The starting design was an antibody Fv modelled against a DUF6894 domain-containing protein from Hyphomicrobiales. Every pose and every verdict on binding here came from structure prediction, and none from experiment.

Target sequence: MPRYFLHIRDRDGFTEDAEGAEFEGLAQAVAAAIVGARDILAEQIEEGRPLDGDRIEICDEGGALVETVRFADIVEIKPSFRRY

Starting design: VH: QVQLLESGGKLVKPGGSLRLSCAASGFTFSDYSMIWIRQAPGKGLEWISYISSDGDSTIYADSLMGRFTISRDNAKNSLYLQMNSLRTEDTAVYYCARRGYPTLGGYGVVIGFDHWGQGTLVTVSS VL: DIVMTQSPLSLPVTPGEPASISCRSSQSDRRRRFNTLLEWYLQKPGQSPQLLIYLVLDRFSGVPDRFSGSGSGTDFTLKISRVEAEDAGVYYCMQNFDMKYTFGGGTKVEIK

Structure prediction before any mutation:
Amino acid sequence: MPRYFLHIRDRDGFTEDAEGAEFEGLAQAVAAAIVGARDILAEQIEEGRPLDGDRIEICDEGGALVETVRFADIVEIKPSFRRY
Amino acid sequence: QVQLLESGGKLVKPGGSLRLSCAASGFTFSDYSMIWIRQAPGKGLEWISYISSDGDSTIYADSLMGRFTISRDNAKNSLYLQMNSLRTEDTAVYYCARRGYPTLGGYGVVIGFDHWGQGTLVTVSS
Amino acid sequence: DIVMTQSPLSLPVTPGEPASISCRSSQSDRRRRFNTLLEWYLQKPGQSPQLLIYLVLDRFSGVPDRFSGSGSGTDFTLKISRVEAEDAGVYYCMQNFDMKYTFGGGTKVEIK
Repeated sequence: MPRYFLHIRDRDGFTEDAEGAEFEGLAQAVAAAIVGARDILAEQIEEGRPLDGDRIEICDEGGALVETVRFADIVEIKPSFRRY
Repeated sequence: QVQLLESGGKLVKPGGSLRLSCAASGFTFSDYSMIWIRQAPGKGLEWISYISSDGDSTIYADSLMGRFTISRDNAKNSLYLQMNSLRTEDTAVYYCARRGYPTLGGYGVVIGFDHWGQGTLVTVSS
Repeated sequence: DIVMTQSPLSLPVTPGEPASISCRSSQSDRRRRFNTLLEWYLQKPGQSPQLLIYLVLDRFSGVPDRFSGSGSGTDFTLKISRVEAEDAGVYYCMQNFDMKYTFGGGTKVEIK
């Protein structure tokens, strides 16, 4: 099973996911990143911290960036999103 | 309409072997990961095994100690569970389930065991 | 290994009243906040389980909006705002982490 590393990028810098986890595939790693982004957003709102390009960068075992989950895409400000 | 139908459950003696089947229809079987889950009488749900959509990756619950083998035949739309060295604690209803359909593109992802079969009863008893 | 603990084990509810079911993961490392895909399932009497909630809070297609999921880290909750007779059954949480699928022990919801 592929292992992915879900790193956090924000204005304060970079928070490494040193251990990573095995996922069924990239879609499931993205799902976990969405859940994590939701948690971080809730915490940031309570602290009054602005959204400023924050994202989760998903890397494979080789360290390659394979996908990015942007916090702005999780928060709906205008009707311009993709849902199934 | 998505359908999953388990078969092959029956009474077997401890130490015996049994192969379960799960017939799939109403969806593109080869696009989906598949799962076996069991439920002992009066007890909760227990995950058994996972197989990837192409069949190349398999994972088992640690409690099985290598006694079970999951497989699939995408040409026949069929999922299998080979159970060896059966024990009385393996008595359960066995369900096959489909692991959710990921949406291609965008952030809409559906994750979950979104369709389950009706189950097949395996009884392991002297 | 991860253990998922549900409470209560049994929950008698009067129709029209709210219900709340808790699920706690033994995974305690807060630094791994991205590692929990949590789902809720309902098994009605005599039926196979059915998916209610995935990704902690997303309702599966056809699930009424009286069901809601919440939580983060290790503590998760399923709420039913107004219980109906058809909601009777056993509710299971399930955590997917590191290619392990762990069900909670179940919460039996009974209609009074």

Residues are numbered sequentially along each chain, not by an antibody scheme. The light chain made most of the initial contacts. Light-chain Leu37, Leu55 and Val56 lay along the target helix bearing Ala31 and Val35, while light-chain Phe34 nestled among target Leu6, Ile8, Gly36 and Ile40. Light-chain Arg32, Arg33, Asp58 and Asp98 formed salt bridges with target Glu19, Glu43, Arg38 and Arg3, respectively. The heavy chain covered target Met1, touched Ala31 and paired its Arg99 with target Glu24.

Each round was built on the current lead, the best design up to that point, and compared with it.

## Round 1: light-chain 98 and 99

Light-chain Asp98Trp + Met99Lys was predicted to impair binding and was dropped. In CDR-L3, Asp98 had bonded to target Arg3 and the Glu22 backbone, while Met99 lay across target Met1 and Glu22 through Glu24. The variant could not be placed reliably. Losing the salt bridge, adding bulk or putting a charge into a packed site could each be responsible.

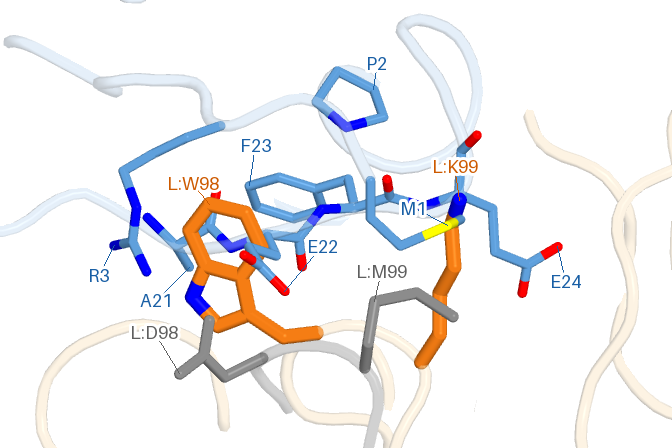
Light-chain Asp98Trp + Met99Lys, overlaid on the earlier pose near target Met1, Arg3 and Glu22, with old side chains gray, new ones orange and target residues blue. Each close-up shows one of several predicted models, with close polar atoms joined by dashes; the text goes by what most predictions agree on, which may be fewer bonds.

## Round 2: light-chain 34

Light-chain Phe34Leu was predicted to impair binding, so Phe34 stayed. Its ring had reached from CDR-L1 into a hydrophobic patch including target Leu6, Ile8, Ile40 and Ile56. With leucine, no dependable pose emerged. Being hydrophobic was apparently not enough: the patch probably needs the ring's size and flat shape.

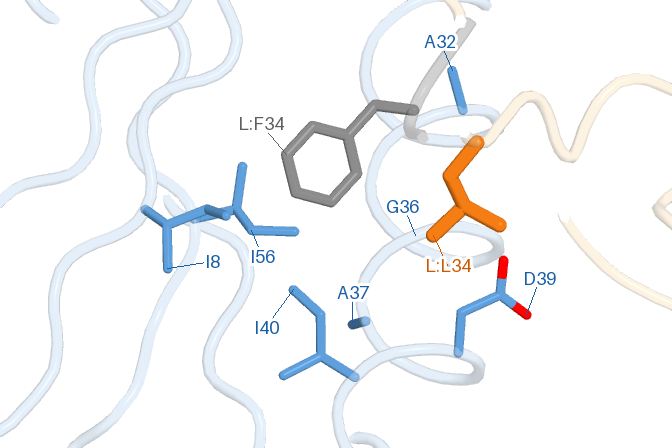
Light-chain Phe34Leu, overlaid on the earlier pose beside target Ile8, Gly36, Ile40 and Ile56.

## Round 3: heavy-chain 109, light-chain 98

Heavy-chain Val109Leu + light-chain Asp98Asn left predicted binding essentially unchanged and was not kept. Position 109 merely traded a glancing contact with target Ala31 for one with Ile34. Asn98 kept the hydrogen bond to the target Glu22 backbone and touched Ala21. Removing the charge ended both the attraction to target Arg3 and the repulsion from Glu22, effects that may have cancelled.

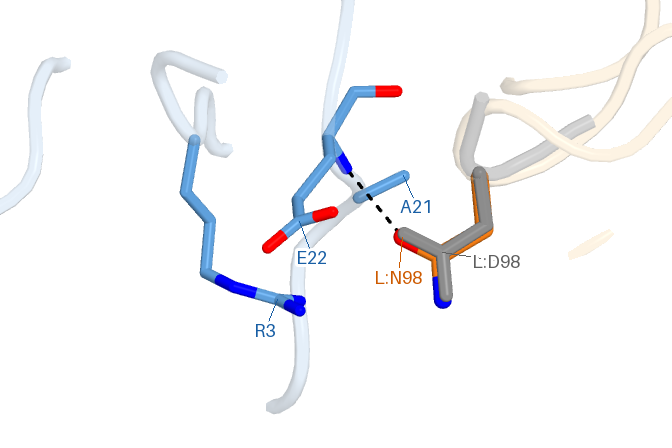
Light-chain Asp98Asn with target Arg3, Ala21 and Glu22.

## Round 4: heavy-chain 109, light-chain 37

Predicted binding was impaired by heavy-chain Val109Ile + light-chain Leu37Tyr, and both were discarded. Val109 had only grazed target Ala31, whereas Leu37 rested on Ala31 and Ala32. The variant's placement was uncertain. Tyrosine may be too large so close to the helix, though the swaps were not separated.

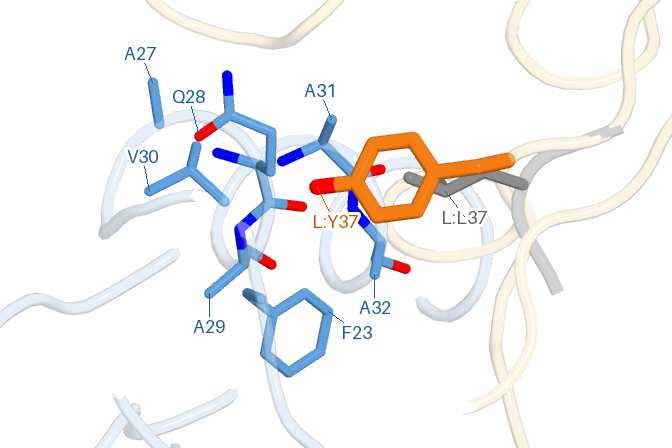
Light-chain Leu37Tyr, overlaid on the earlier pose near target Gln28, Ala31 and Ala32.

## Round 5: heavy-chain 108, light-chain 32

Heavy-chain Gly108Leu + light-chain Arg32Lys was predicted to improve binding greatly and became the current lead. Leu108 brushed target Ala27 and Val30, where glycine had made no lasting contact. Lys32 gave up arginine's bonds to target Glu19 and the Gly20 backbone, and light-chain Asp98 lost its bonds too, although light-chain Asp29 no longer sat near the like-charged Glu19.

More of CDR-H3 now engaged: heavy-chain Leu104 met target Ile34, and heavy-chain Tyr107 met Val30 and Glu67. Replacing a flexible glycine may have settled the loop, but neither swap can be credited alone.

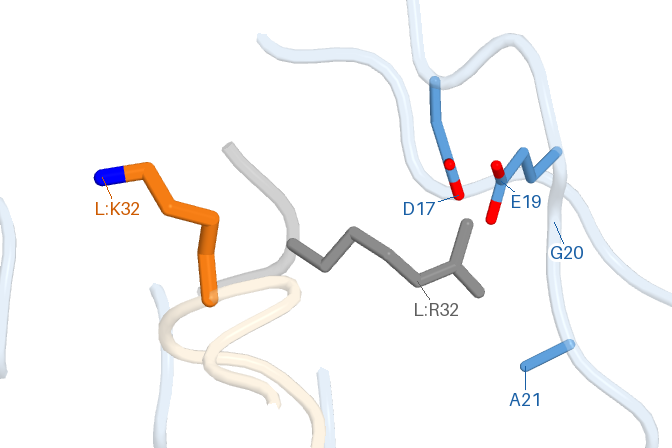
Light-chain Arg32Lys with target Asp17, Glu19 and Gly20.

## Round 6: light-chain 57 and 58

Light-chain Leu57Tyr + Asp58Gln was predicted to impair binding severely and was rejected. Both CDR-L2 residues had held target Arg38, leucine by packing and aspartate by a salt bridge. No trustworthy pose remained, perhaps because the arginine lost its charged partner just as its other neighbour grew bulkier.

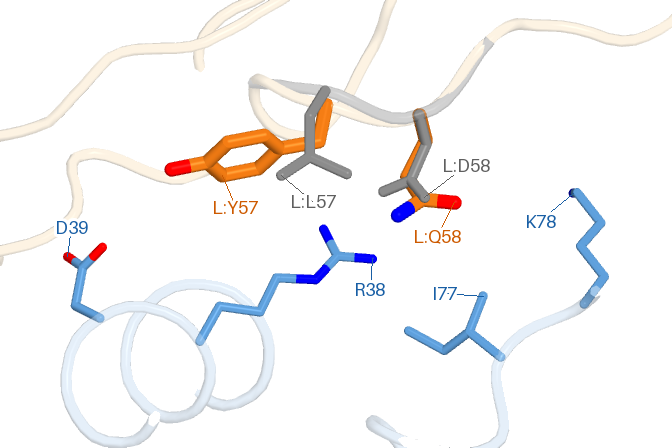
Light-chain Leu57Tyr + Asp58Gln, overlaid on the earlier pose near target Arg38 and Asp39.

## Round 7: light-chain 55 and 58

With light-chain Leu55Glu + Asp58Arg, predicted binding was badly impaired, and the current lead stood. Leu55 had covered target Ala31 and Val35, its backbone hydrogen-bonding to Arg38. The variant found no clear pose. Either swap is a plausible cause, since one put a charge against a nonpolar surface and the other replaced Arg38's partner with a like charge.

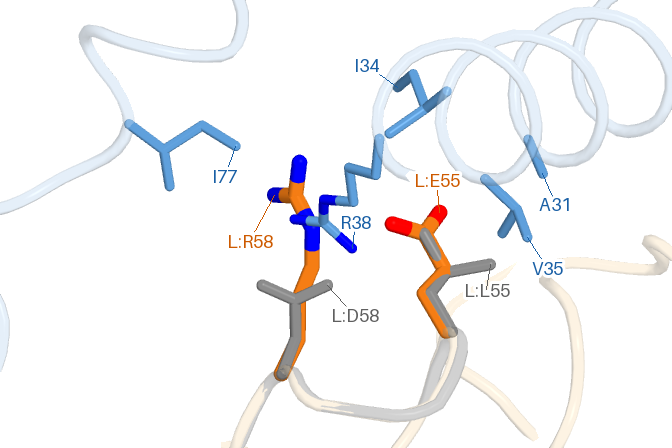
Light-chain Leu55Glu + Asp58Arg, overlaid on the earlier pose beside target Ala31, Val35 and Arg38.

## Round 8: light-chain 54 and 57

Light-chain Tyr54Val + Leu57Glu was predicted to impair binding and was set aside. Glu57 formed a salt bridge with target Arg38, and framework Val54 met target Phe81, where tyrosine had made no stable contact. However, the pose shifted, drawing CDR-H3 onto target Pro79 and Phe81 and breaking the backbone bond from light-chain Leu55 to Arg38. The new contacts apparently did not repay that rearrangement.

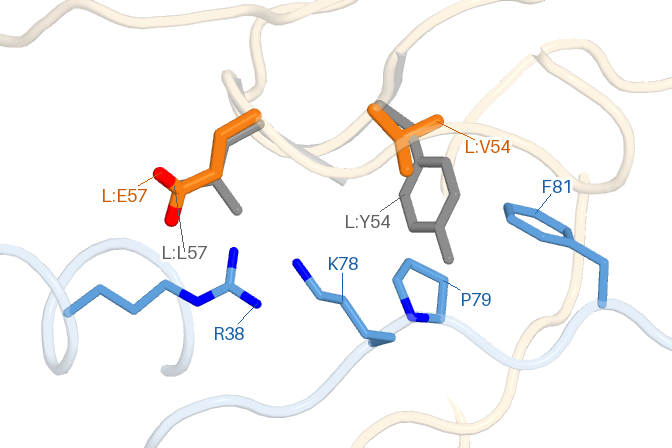
Light-chain Tyr54Val + Leu57Glu with target Arg38, Pro79 and Phe81.

## Round 9: heavy-chain 108

Heavy-chain Leu108Trp was predicted to impair binding sharply, so leucine remained. Leu108 had only skimmed target Ala27 and Val30, yet tryptophan left the complex without a reliable pose. A light contact need not mean spare room, and the large rigid ring may not have fitted this loop.

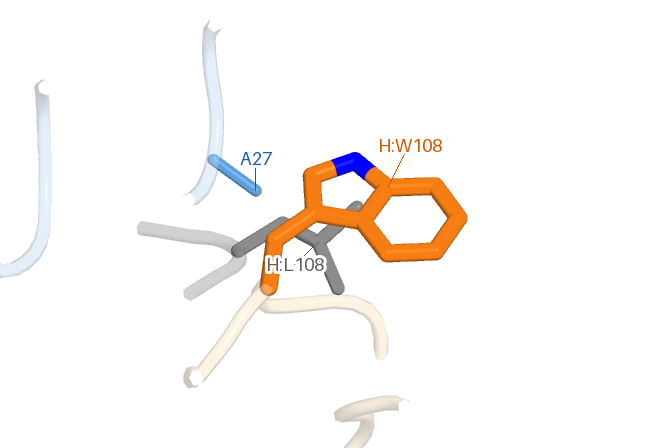
Heavy-chain Leu108Trp beside target Ala27.

## Round 10: light-chain 96

Light-chain Asn96Leu was predicted to improve binding and joined the current lead. Asparagine in CDR-L3 had sat at the edge of target Glu24 and Gln28 without hydrogen-bonding to either. Leucine settled against Gln28. Even a polar residue has a nonpolar stem, and covering it probably served better than leaving an amide with no partner on the target.

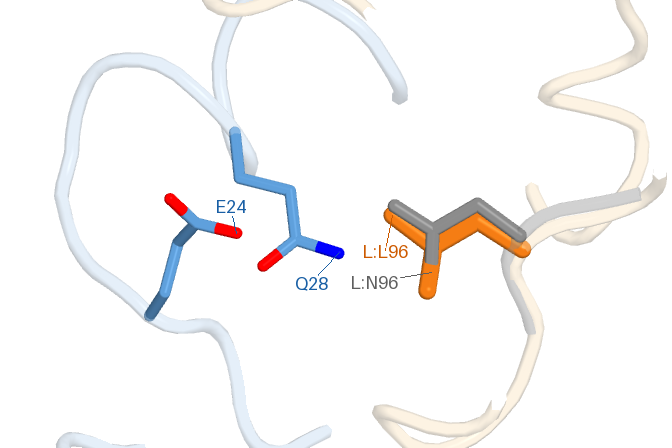
Light-chain Asn96Leu with target Glu24 and Gln28.

## Round 11: heavy-chain 99, light-chain 37

Heavy-chain Arg99His + light-chain Leu37Val was predicted to impair binding heavily, and neither was retained. Histidine, shorter and mostly neutral, lost arginine's salt bridge to target Glu24. Valine still touched target Ala32 but no longer Ala31. New bonds from heavy-chain Ser33 to Glu24 and light-chain Arg31 to target Glu19 evidently did not compensate.

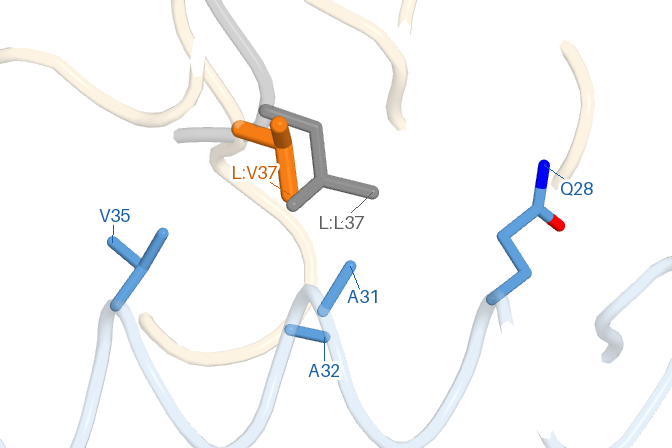
Light-chain Leu37Val with target Gln28, Ala31 and Ala32.

## Round 12: light-chain 57

Light-chain Leu57Thr was predicted to impair binding and was not adopted. Leucine had leaned on target Arg38, which the shorter threonine scarcely reached. Heavy-chain Val110 also left target Glu24, while light-chain Lys32 gained a salt bridge with target Glu19. Reduced nonpolar cover for the arginine may explain the result.

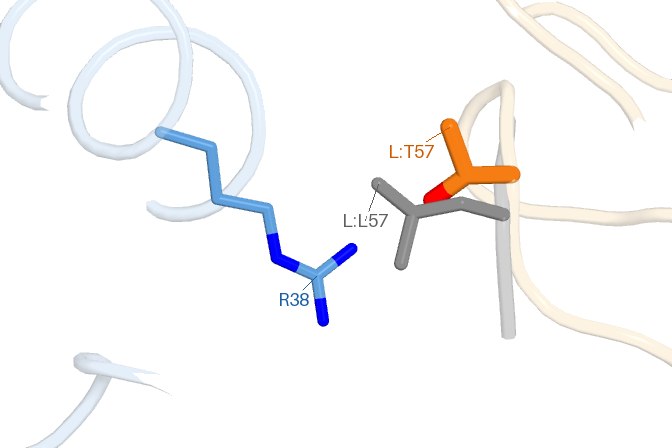
Light-chain Leu57Thr beside target Arg38.

## Round 13: heavy-chain 110, light-chain 35

Predicted binding improved with heavy-chain Val110Ala + light-chain Asn35Tyr, and both were carried forward. Ala110 let go of target Glu24 but kept valine's contacts with Ala27 and Gln28, including a backbone-to-backbone hydrogen bond with Ala27. Where Asn35 had made no consistent contact, tyrosine spread over target Leu6, Gly20, Ala21 and Phe23 and hydrogen-bonded to Asp17.

Elsewhere, heavy-chain Tyr101 gained target Ala27, and light-chain Leu57 slipped off Arg38. Tyr35's broad footprint is the likelier source of the gain, though it was never tried alone.

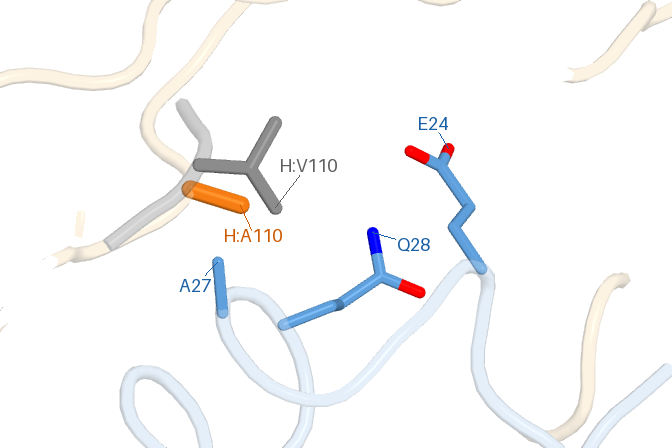
Heavy-chain Val110Ala with target Glu24, Ala27 and Gln28.

## Round 14: heavy-chain 33 and 105

Heavy-chain Ser33Arg + Gly105Trp was predicted to impair binding markedly and was discarded. Both original residues had been marginal at the interface. Arg33 now bonded to the target Glu24 backbone, and Trp105 lay against target Ile34, Ile74 and Phe81. Meanwhile, heavy-chain Val109 and Ala110 lost their packing against target Ile34 and Ala27. The added bulk may have unseated CDR-H3, though the contacts hardly explain so large a drop.

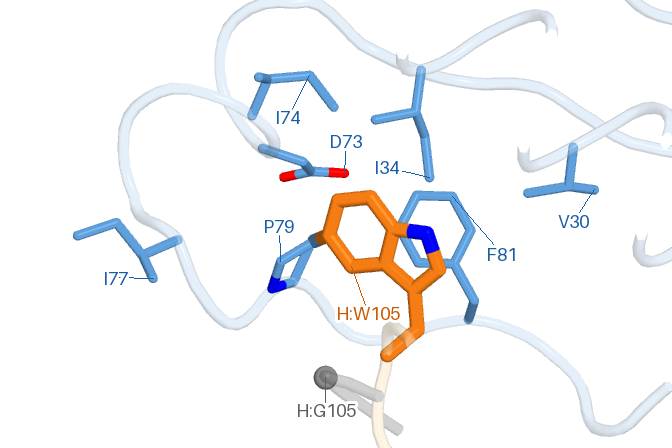
Heavy-chain Gly105Trp near target Ile34, Ile74 and Phe81, with the old binder overlaid on the new pose.

## Round 15: heavy-chain 101

Heavy-chain Tyr101Ile was predicted to impair binding, so tyrosine stayed. The ring had rested on target Ala27, a contact isoleucine did not maintain, probably for lack of reach. Light-chain Tyr35 also lost packing against target Asp17, and the result held despite a new salt bridge from light-chain Arg31 to target Glu19.

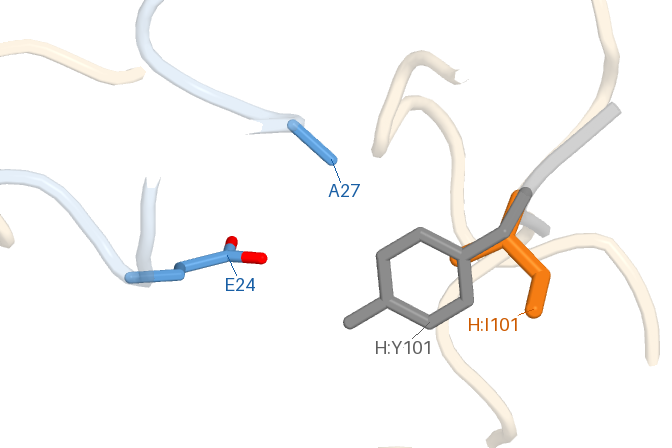
Heavy-chain Tyr101Ile with target Glu24 and Ala27.

## Round 16: heavy-chain 107

Heavy-chain Tyr107Gly was predicted to impair binding steeply and was rejected. Tyr107 had lain against target Val30, Glu67, Val69 and Asp73, hydrogen-bonding to Asp73 and the backbone of Thr68 and Arg70. Glycine kept none of this. Because the swap came alone, it points to Tyr107 as an anchor between the target's helices and strand, although added loop flexibility may also have contributed.

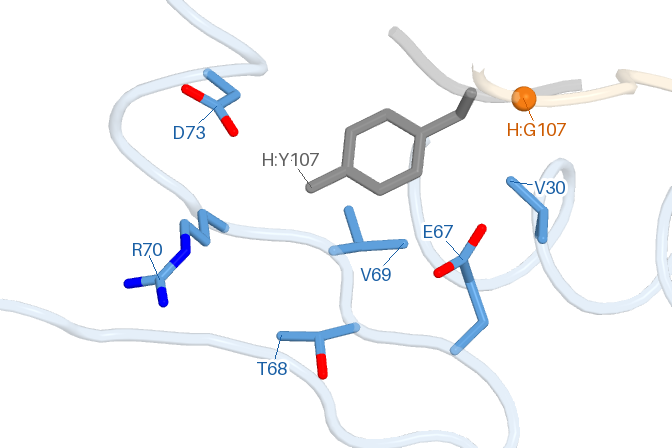
Heavy-chain Tyr107Gly with target Val30, Glu67, Val69 and Asp73.

## Round 17: heavy-chain 57, light-chain 58

Heavy-chain Ser57Met + light-chain Asp58Asn was predicted to impair binding and was dropped. Methionine touched target Met1, as serine had. Asn58 reduced the salt bridge with target Arg38 to a neutral hydrogen bond. Heavy-chain contacts also shifted, growing around target Glu24 and thinning at Met1, Ala27 and Ile34. The lost charge is a reasonable suspect, though it was not isolated.

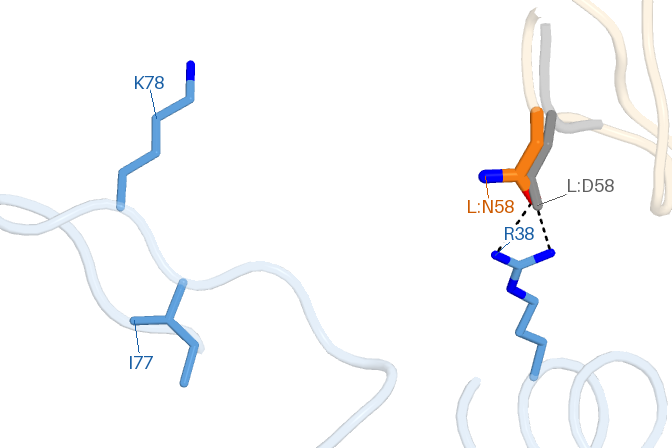
Light-chain Asp58Asn with target Arg38, Ile77 and Lys78.

## Round 18: heavy-chain 107, light-chain 31

Heavy-chain Tyr107Arg + light-chain Arg31Lys was predicted to impair binding, leaving the current lead in place. Neither residue at position 31 held the target steadily. Arg107 kept contact with target Val30 and the Thr68 backbone and added a salt bridge to Glu67, but lost Val69, Arg70 and Asp73. A charge pair seemed a poor substitute for tyrosine's combined packing and hydrogen bonding.

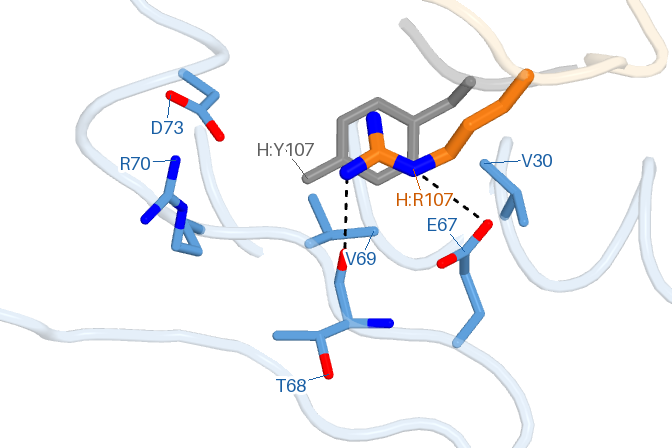
Heavy-chain Tyr107Arg with target Val30, Glu67, Thr68 and Asp73.

## What this target wants

The best design came from round 13 and carried heavy-chain Gly108Leu + Val110Ala and light-chain Arg32Lys + Asn35Tyr + Asn96Leu. Its interface was modelled with confidence, and it was predicted to bind far better than the start.

Final design: VH: QVQLLESGGKLVKPGGSLRLSCAASGFTFSDYSMIWIRQAPGKGLEWISYISSDGDSTIYADSLMGRFTISRDNAKNSLYLQMNSLRTEDTAVYYCARRGYPTLGGYLVAIGFDHWGQGTLVTVSS VL: DIVMTQSPLSLPVTPGEPASISCRSSQSDRRKRFYTLLEWYLQKPGQSPQLLIYLVLDRFSGVPDRFSGSGSGTDFTLKISRVEAEDAGVYYCMQLFDMKYTFGGGTKVEIK

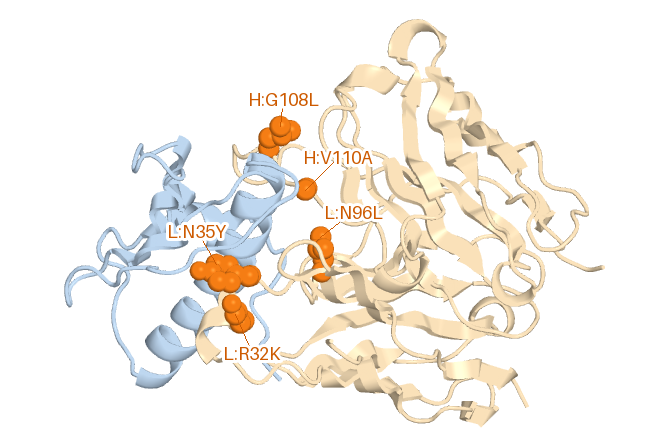
The whole final complex, with the target pale blue, the binder pale orange and side chains that differ from the start as orange spheres.

The predictions favor aromatic rings at heavy-chain 107, against target Val30, Val69 and Asp73; at heavy-chain 101, over Ala27; and at light-chain 34, among Ile8, Gly36 and Ile40. Tyrosine at light-chain 35 probably belongs with them. Along the helix from target Ala27 to Arg38, they favor moderate nonpolar side chains: leucine at light-chain 37, 55, 57 and 96 and at heavy-chain 108, with alanine sufficient at heavy-chain 110.

They also favor keeping heavy-chain Arg99 opposite target Glu24, light-chain Asp58 opposite Arg38 and light-chain Met99 beside Met1 and Phe23, although these were only changed in pairs. The charge at light-chain 98 looked dispensable. The changes to avoid are replacing the anchoring rings, crowding CDR-H3 with tryptophan, and trading well-fitted packing for a new salt bridge.